Student: Which surface does this minibinder cover? The target is a CdiI immunity protein domain-containing protein from Paenibacillus: MSKSKNLDTYKWFISGYFNISYRWNELEMAINNFIEYEEKKEVEKLLAEVNFIKELGDWEYLRKVNIETAEIYYDEDRNKEFIRIMISVLTEKLKV

The starting design has 86 residues: SRATLDALVAESRSLNAFLIRARRRLRRLRAAAGGGGDPEEIRELERVMAEARRERKAVQRLIVQVMVANPDLADEVGQNMAEELQ

Backbone model:
């Protein structure tokens, strides 16, 4: 089913599980916490949303979302790496 | 200072834990009766969560201030504060 994507699950992740109060090396732990505390369908939505962010390629938009939602002040290269890591970890953890 | 940053981070993380639990409760309330759950209970939980989000934002803004004043701490946590806030 084709629908416009929103980033509600991504925004929930960076507001509740990984925001300014977390270190870079805690990102995988934060993703694992999300997987532990959220339903599988929410984890699948998160993966779909970060894949959409990568496909969209609008890194200035992502930068604004990250600042507004979570006080995350990453430059473009760090935001690209952030998304790459999220896709990598989520894909591995959802392998079934 | 580092001690100030640690206290603010702990407070922010405590609010995170509360909001995660509250969101799960809110979902359950909204799902009850096919999305027609008790409006008063839903409204009260929404109010408490909005207050917690405001408190977390205030704490996070203080974290930003500490990092701006202490660039070495900002680099330690991987934030590019100095460039963004120039």

Tutor: It covers two target loops, Asn19 to Arg23 and Glu71 to Asp75, and neighbouring helical residues such as Trp12 and Tyr17. All structures and effects of mutations here are computed predictions, not measurements.

Student: The starting binder is the current lead. Is its Ile20→Leu mutant predicted to be an improvement?

Tutor: No, roughly equal, so the lead stays. Leucine rests against target Trp12 and Tyr17 as isoleucine does, suggesting that this aromatic patch accepts either shape of a medium-sized hydrophobic side chain.

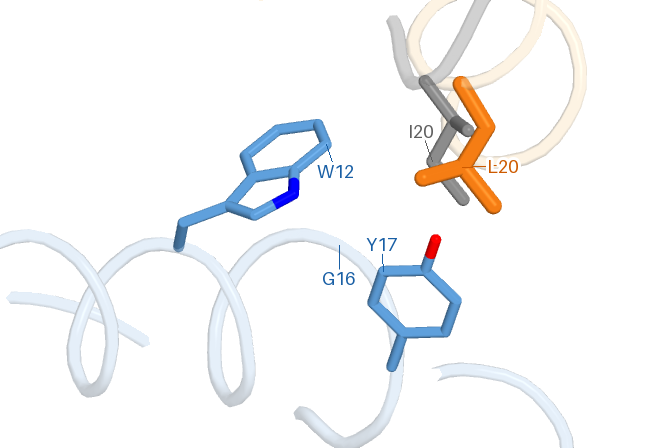
Ile20→Leu by target Trp12 and Tyr17, with the old side chain gray, the new one orange and target residues blue. The close-ups each come from a single predicted structure, whose polar contacts are dashed; the description keeps to bonds found in a majority of the models.

Student: Is the Arg13→Leu, Ile63→Val mutant a poorer binder than the current lead?

Tutor: Yes, it is predicted to be poorer. Leu13 still touches target Tyr22 but loses arginine's salt bridge to Glu26 and hydrogen bond to the Ser21 backbone. The smaller Val63 keeps its contact with target Ile20. Either mutation could be responsible.

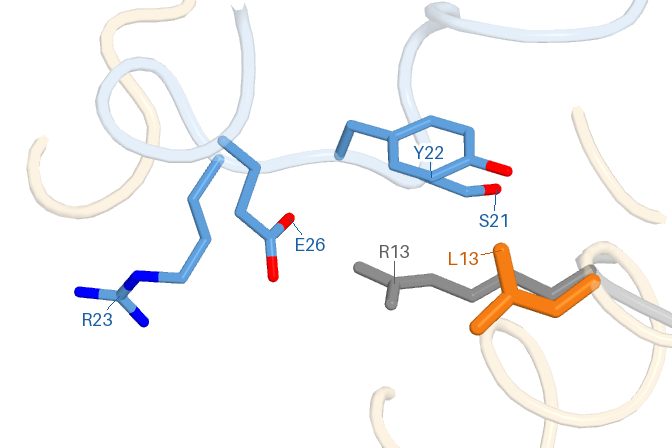
Arg13→Leu near target Ser21, Tyr22 and Glu26.

Student: What consequence do Ser12→Lys and Asn16→Leu have for binding?

Tutor: Predicted binding becomes far weaker. In the lead, Ser12 grazes target Asn19 and Ser21, while Asn16 sits against target Gly16 and hydrogen-bonds to Asn19 and Tyr22. The mutant cannot be placed reliably, so its contacts are unknown. Crowding at this close approach is one possible cause.

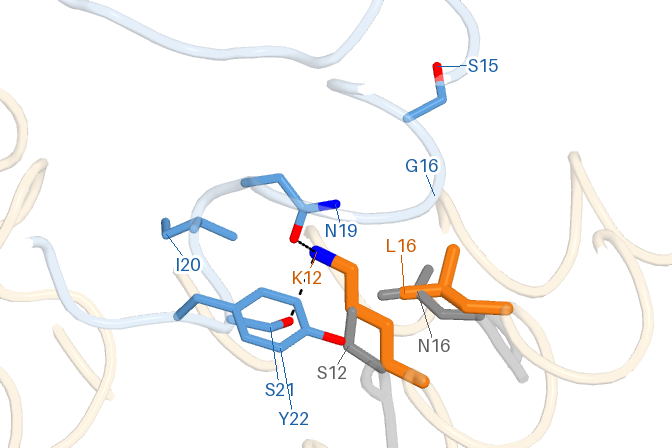
Asn16→Leu and Ser12→Lys with target Gly16, Asn19, Ser21 and Tyr22.

Student: Would Ile20→Trp strengthen the binder's grip?

Tutor: No, it weakens the modelled grip. Tryptophan keeps target Tyr17, reaches Asn33 and Tyr37 and hydrogen-bonds to the Gly16 backbone, but leaves Trp12. Binder Arg27 also loses its salt bridge to target Glu42. The bulky ring may disturb the surrounding fit despite its new contacts.

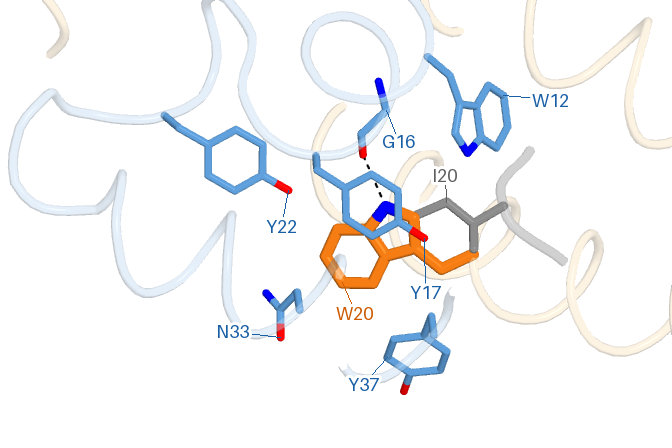
Ile20→Trp among target Trp12, Gly16, Tyr17, Asn33 and Tyr37.

Student: Is Ile20→Ala with Glu76→Gln predicted to improve on the current lead?

Tutor: No, it is a step backward. Alanine hardly reaches target Trp12 and Tyr17, and neutral Gln76 gives up the salt bridge to target Arg23. Hydrophobic packing and a charge pair go together, so their costs cannot be separated.

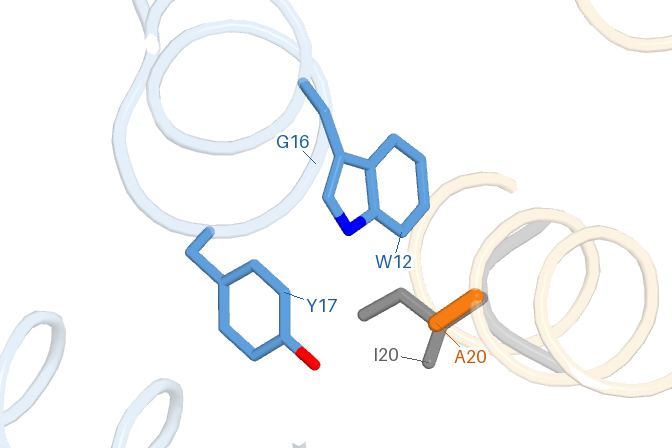
Ile20→Ala facing target Trp12 and Tyr17.

Student: Does Arg13→Leu with Ile20→Val make a poorer binder?

Tutor: Yes, poorer in the prediction. Val20 retains target Trp12 and Tyr17 and adds Tyr37. Leu13 lies against target Ser21 and Tyr22 without arginine's polar bonds. Both mutants containing Leu13 fare worse, which casts suspicion on it without isolating it.

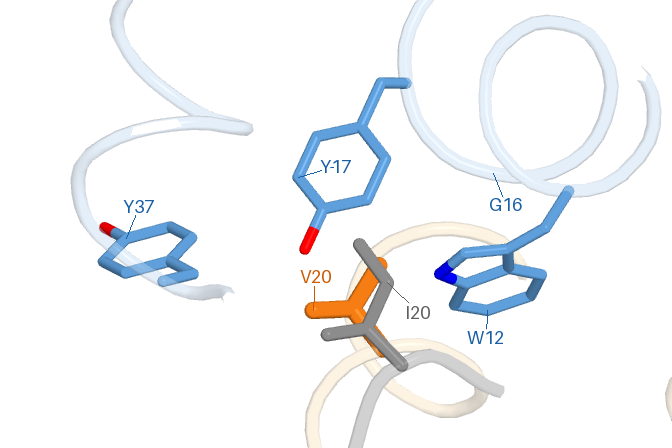
Ile20→Val with target Trp12, Tyr17 and Tyr37.

Student: What does Arg23→Leu in the binder do to binding?

Tutor: Computed binding becomes weaker. Both side chains lean on target Trp12, so that contact doesn't explain the drop. Arginine's positive charge may suit the aromatic ring and nearby acidic residues better.

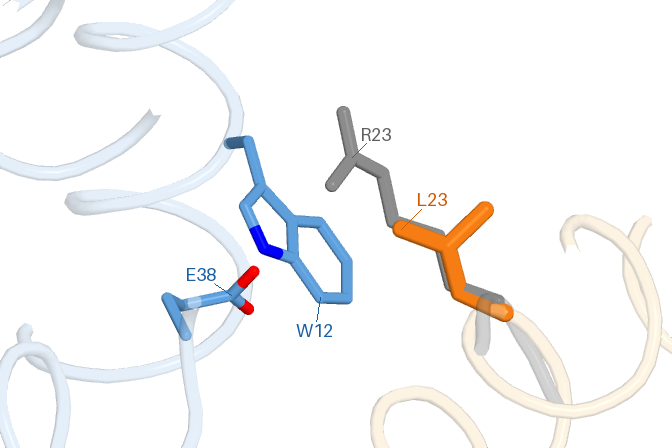
Binder Arg23→Leu beside target Trp12 and Glu38.

Student: Would Gln60→Phe with Glu84→Ala tighten the grip?

Tutor: Yes, it strengthens predicted binding, and this mutant becomes the current lead. Where Gln60 meets target Ile20, phenylalanine also covers Asn19, Ala70 and Glu71, spanning both loops. Ala84 keeps target Tyr73 but loses Ile67 and the salt bridge to Arg63, which binder Glu83 takes over. Broader packing and the rearranged charges could each contribute.

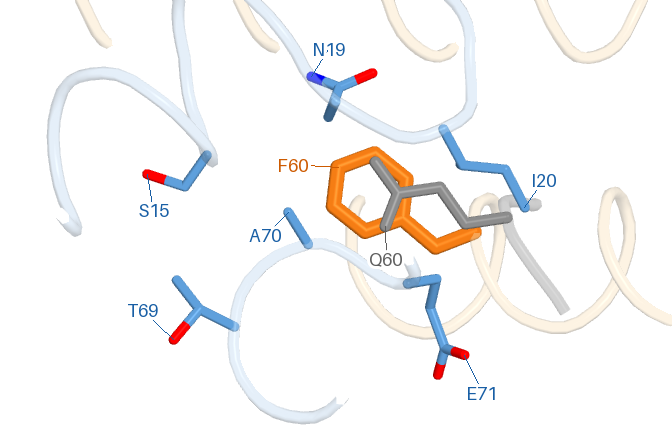
Gln60→Phe among target Asn19, Ile20, Ala70 and Glu71.

Student: Is Glu83→Gln expected to improve on this lead?

Tutor: No, it is roughly equal and isn't kept. Glutamine trades the salt bridge to target Arg63 and contact with Tyr73 for a hydrogen bond to the Tyr74 backbone. That charge pair seems replaceable.

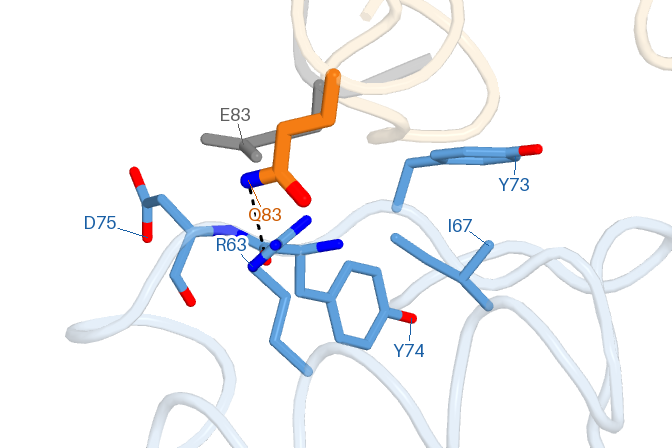
Glu83→Gln near target Arg63, Tyr73 and Tyr74.

Student: Is the Arg56→Tyr, Glu83→Tyr mutant a poorer binder?

Tutor: No, it is predicted to be equivalent, and the lead stands. Tyr56 only brushes target Ser15, losing arginine's hydrogen bond to that backbone. Tyr83 has no salt bridge but lies against target Arg63, Tyr73 and Asp75. The effects may cancel, or both may be small.

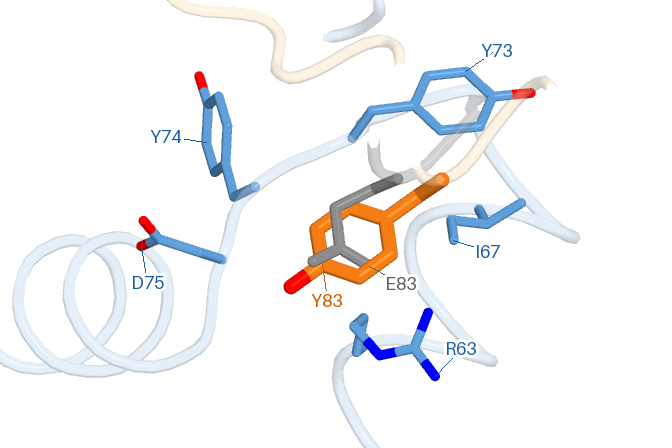
Glu83→Tyr with target Arg63, Tyr73 and Asp75.

Student: What consequence does Arg13→Trp have?

Tutor: Essentially none for modelled binding, so arginine stays. Tryptophan keeps the contact with target Tyr22 while dropping the bonds to Ser21 and Glu26. Those bonds therefore look dispensable, at least when a large side chain covers Tyr22.

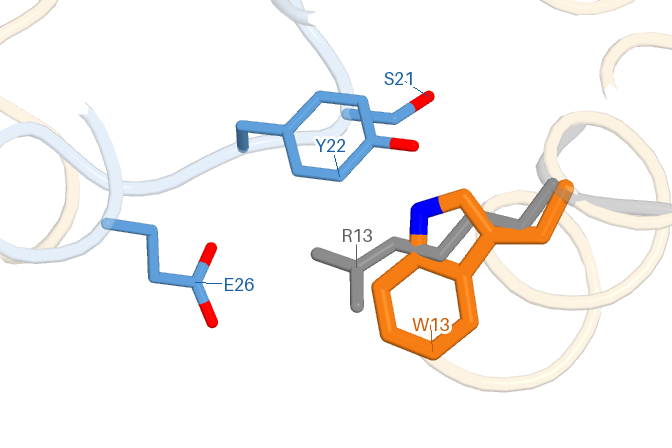
Arg13→Trp beside target Ser21, Tyr22 and Glu26.

Student: Would Val77→Tyr strengthen the hold on the target?

Tutor: Yes, predicted binding strengthens, and Tyr77 joins the current lead. Valine touches only target Arg23, whereas tyrosine extends along Ser21, Tyr22 and Arg23. Binder Ser12 and Asn16 also gain hydrogen bonds to that loop. The broad ring probably covers surface that valine cannot reach.

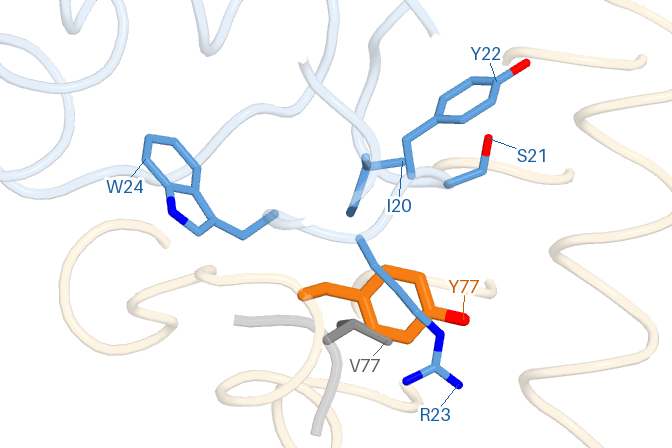
Val77→Tyr alongside target Ser21, Tyr22 and Arg23.

Student: Is Asp38→Arg with Tyr77→Asp a predicted improvement?

Tutor: No, a step backward. Binder position 38, in a loop, makes no lasting target contact either way. Asp77 forms a salt bridge with target Arg23 but abandons Ser21 and Tyr22, while binder Glu76 loses its own bridge to that arginine. Losing the ring is the likelier cause, though it isn't isolated.

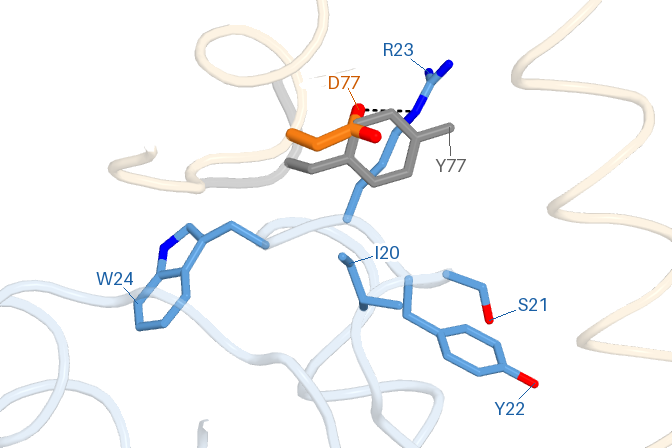
Tyr77→Asp by target Ser21, Tyr22 and Arg23.

Student: Does Gly78→Leu give a poorer binder than the current lead?

Tutor: No, an equivalent one by prediction, so glycine remains. Its backbone hydrogen bond to target Arg78 gives way to leucine's packing against target Trp24 and Arg78. This binder loop apparently has room for a side chain.

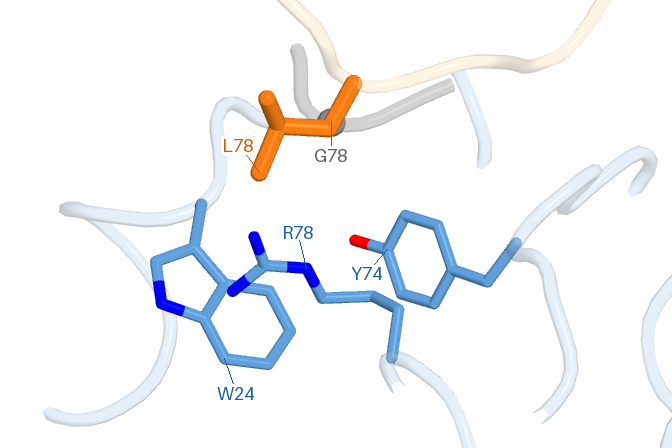
Gly78→Leu near target Trp24 and Arg78.

Student: How do Val64→Asn and Tyr77→Ala affect binding?

Tutor: Computed binding becomes far weaker, and the binder shifts on the target. Ala77 retains only target Arg23, and position 64 moves from target Glu71 and Tyr73 to Ile20 and Tyr73. Binder Asn16 loses its hydrogen bonds to target Asn19 and Tyr22. Removing a ring while making a hydrophobic contact polar may loosen the hold on both loops.

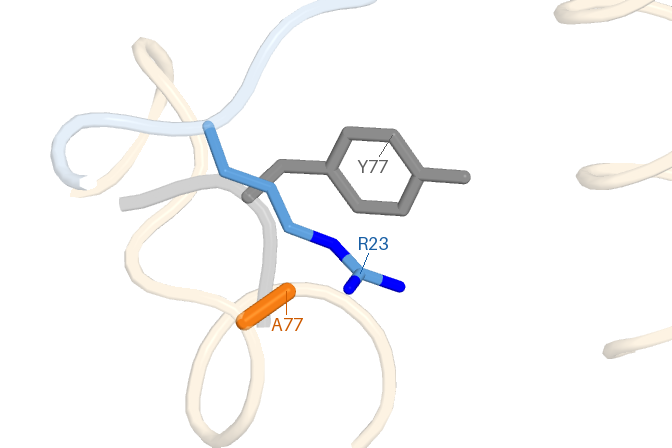
Tyr77→Ala by target Arg23, with the old binder laid onto the new pose.

Student: Would Asn16→Ser with Phe60→Leu strengthen the grip?

Tutor: Yes, the predicted grip is stronger, and both enter the current lead. Ser16 hydrogen-bonds to the backbone of target Gly16, replacing asparagine's bonds to Asn19 and Tyr22. Leu60 keeps target Asn19, Ile20 and Glu71 but releases Ala70, and binder Arg61 gains a salt bridge to target Glu71. Smaller side chains may seat the helices better, but neither earns the credit alone.

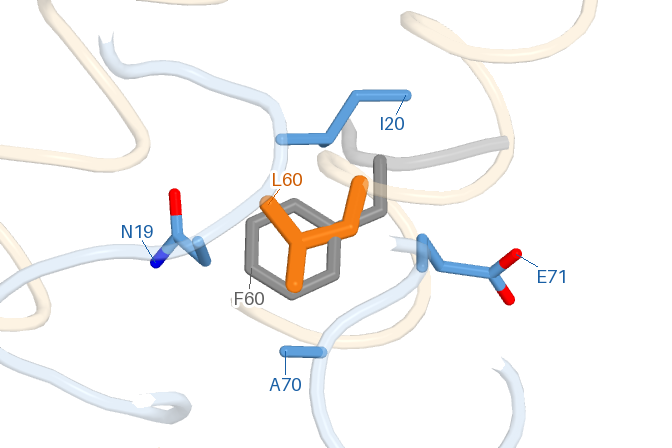
Phe60→Leu among target Asn19, Ile20, Ala70 and Glu71.

Student: Is Val9→Ile predicted to improve on that?

Tutor: No, it is roughly equal, so valine stays. Both rest on target Ser21, and the extra carbon finds no new partner.

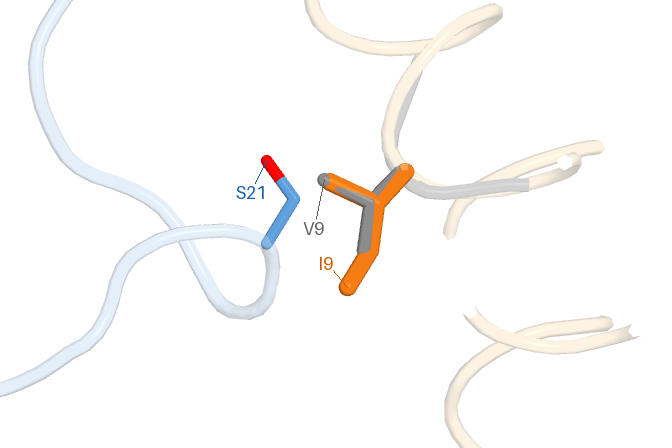
Val9→Ile next to target Ser21.

Student: Is the Glu76→Asn, Gly78→Asp mutant a poorer binder?

Tutor: No, it is modelled as equivalent, leaving the lead unchanged. Asn76 loses the salt bridge to target Arg23, but binder Tyr77 gains a hydrogen bond to that arginine. Where glycine makes little contact, Asp78 touches target Trp24 and hydrogen-bonds to its backbone. These gains may offset the loss.

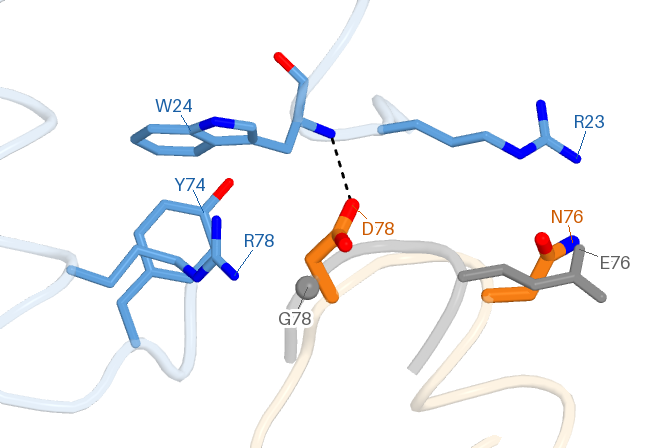
Gly78→Asp and Glu76→Asn near target Arg23, Trp24 and Arg78.

Student: Which design ranks best overall?

Tutor: The one carrying Asn16→Ser, Gln60→Leu, Val77→Tyr and Glu84→Ala. It is predicted to bind far better than the start, with a confidently modelled interface. Its sequence is: SRATLDALVAESRSLSAFLIRARRRLRRLRAAAGGGGDPEEIRELERVMAEARRERKAVLRLIVQVMVANPDLADEYGQNMAEALQ

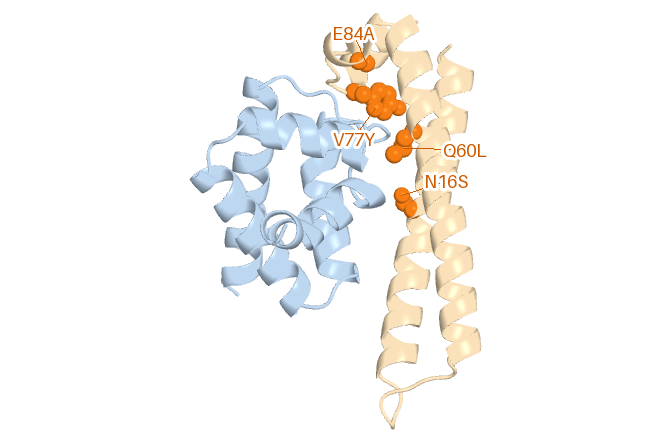
The final complex, with the target pale blue, the binder pale orange and side chains that differ from the start as orange spheres.

Student: What does this target want from a binder?

Tutor: The predictions favor broad packing over both target loops. The clearest case is tyrosine at binder position 77, lying along target Ser21 to Arg23. Hydrophobic binder residues Leu60, Ile63 and Met67 gather around target Ile20, while binder Val64, Met81 and Ala84 meet target Tyr73, whose backbone pairs with that of binder Asn80.

On the binder's first helix, they favor isoleucine or leucine at 20 against target Trp12 and Tyr17, arginine at 23, and a large side chain such as arginine or tryptophan at 13. Small, polar serine at 16 suits the approach to target Gly16, at least alongside binder Leu60. Binder positions 9, 78 and 83 appear more forgiving.

They disfavor tryptophan at binder position 20 and leucine at 23. With less certainty, because these mutations come in pairs, they also argue against shrinking 20 or 77, leucine at 13, a polar residue at 64, and lysine at 12 combined with leucine at 16.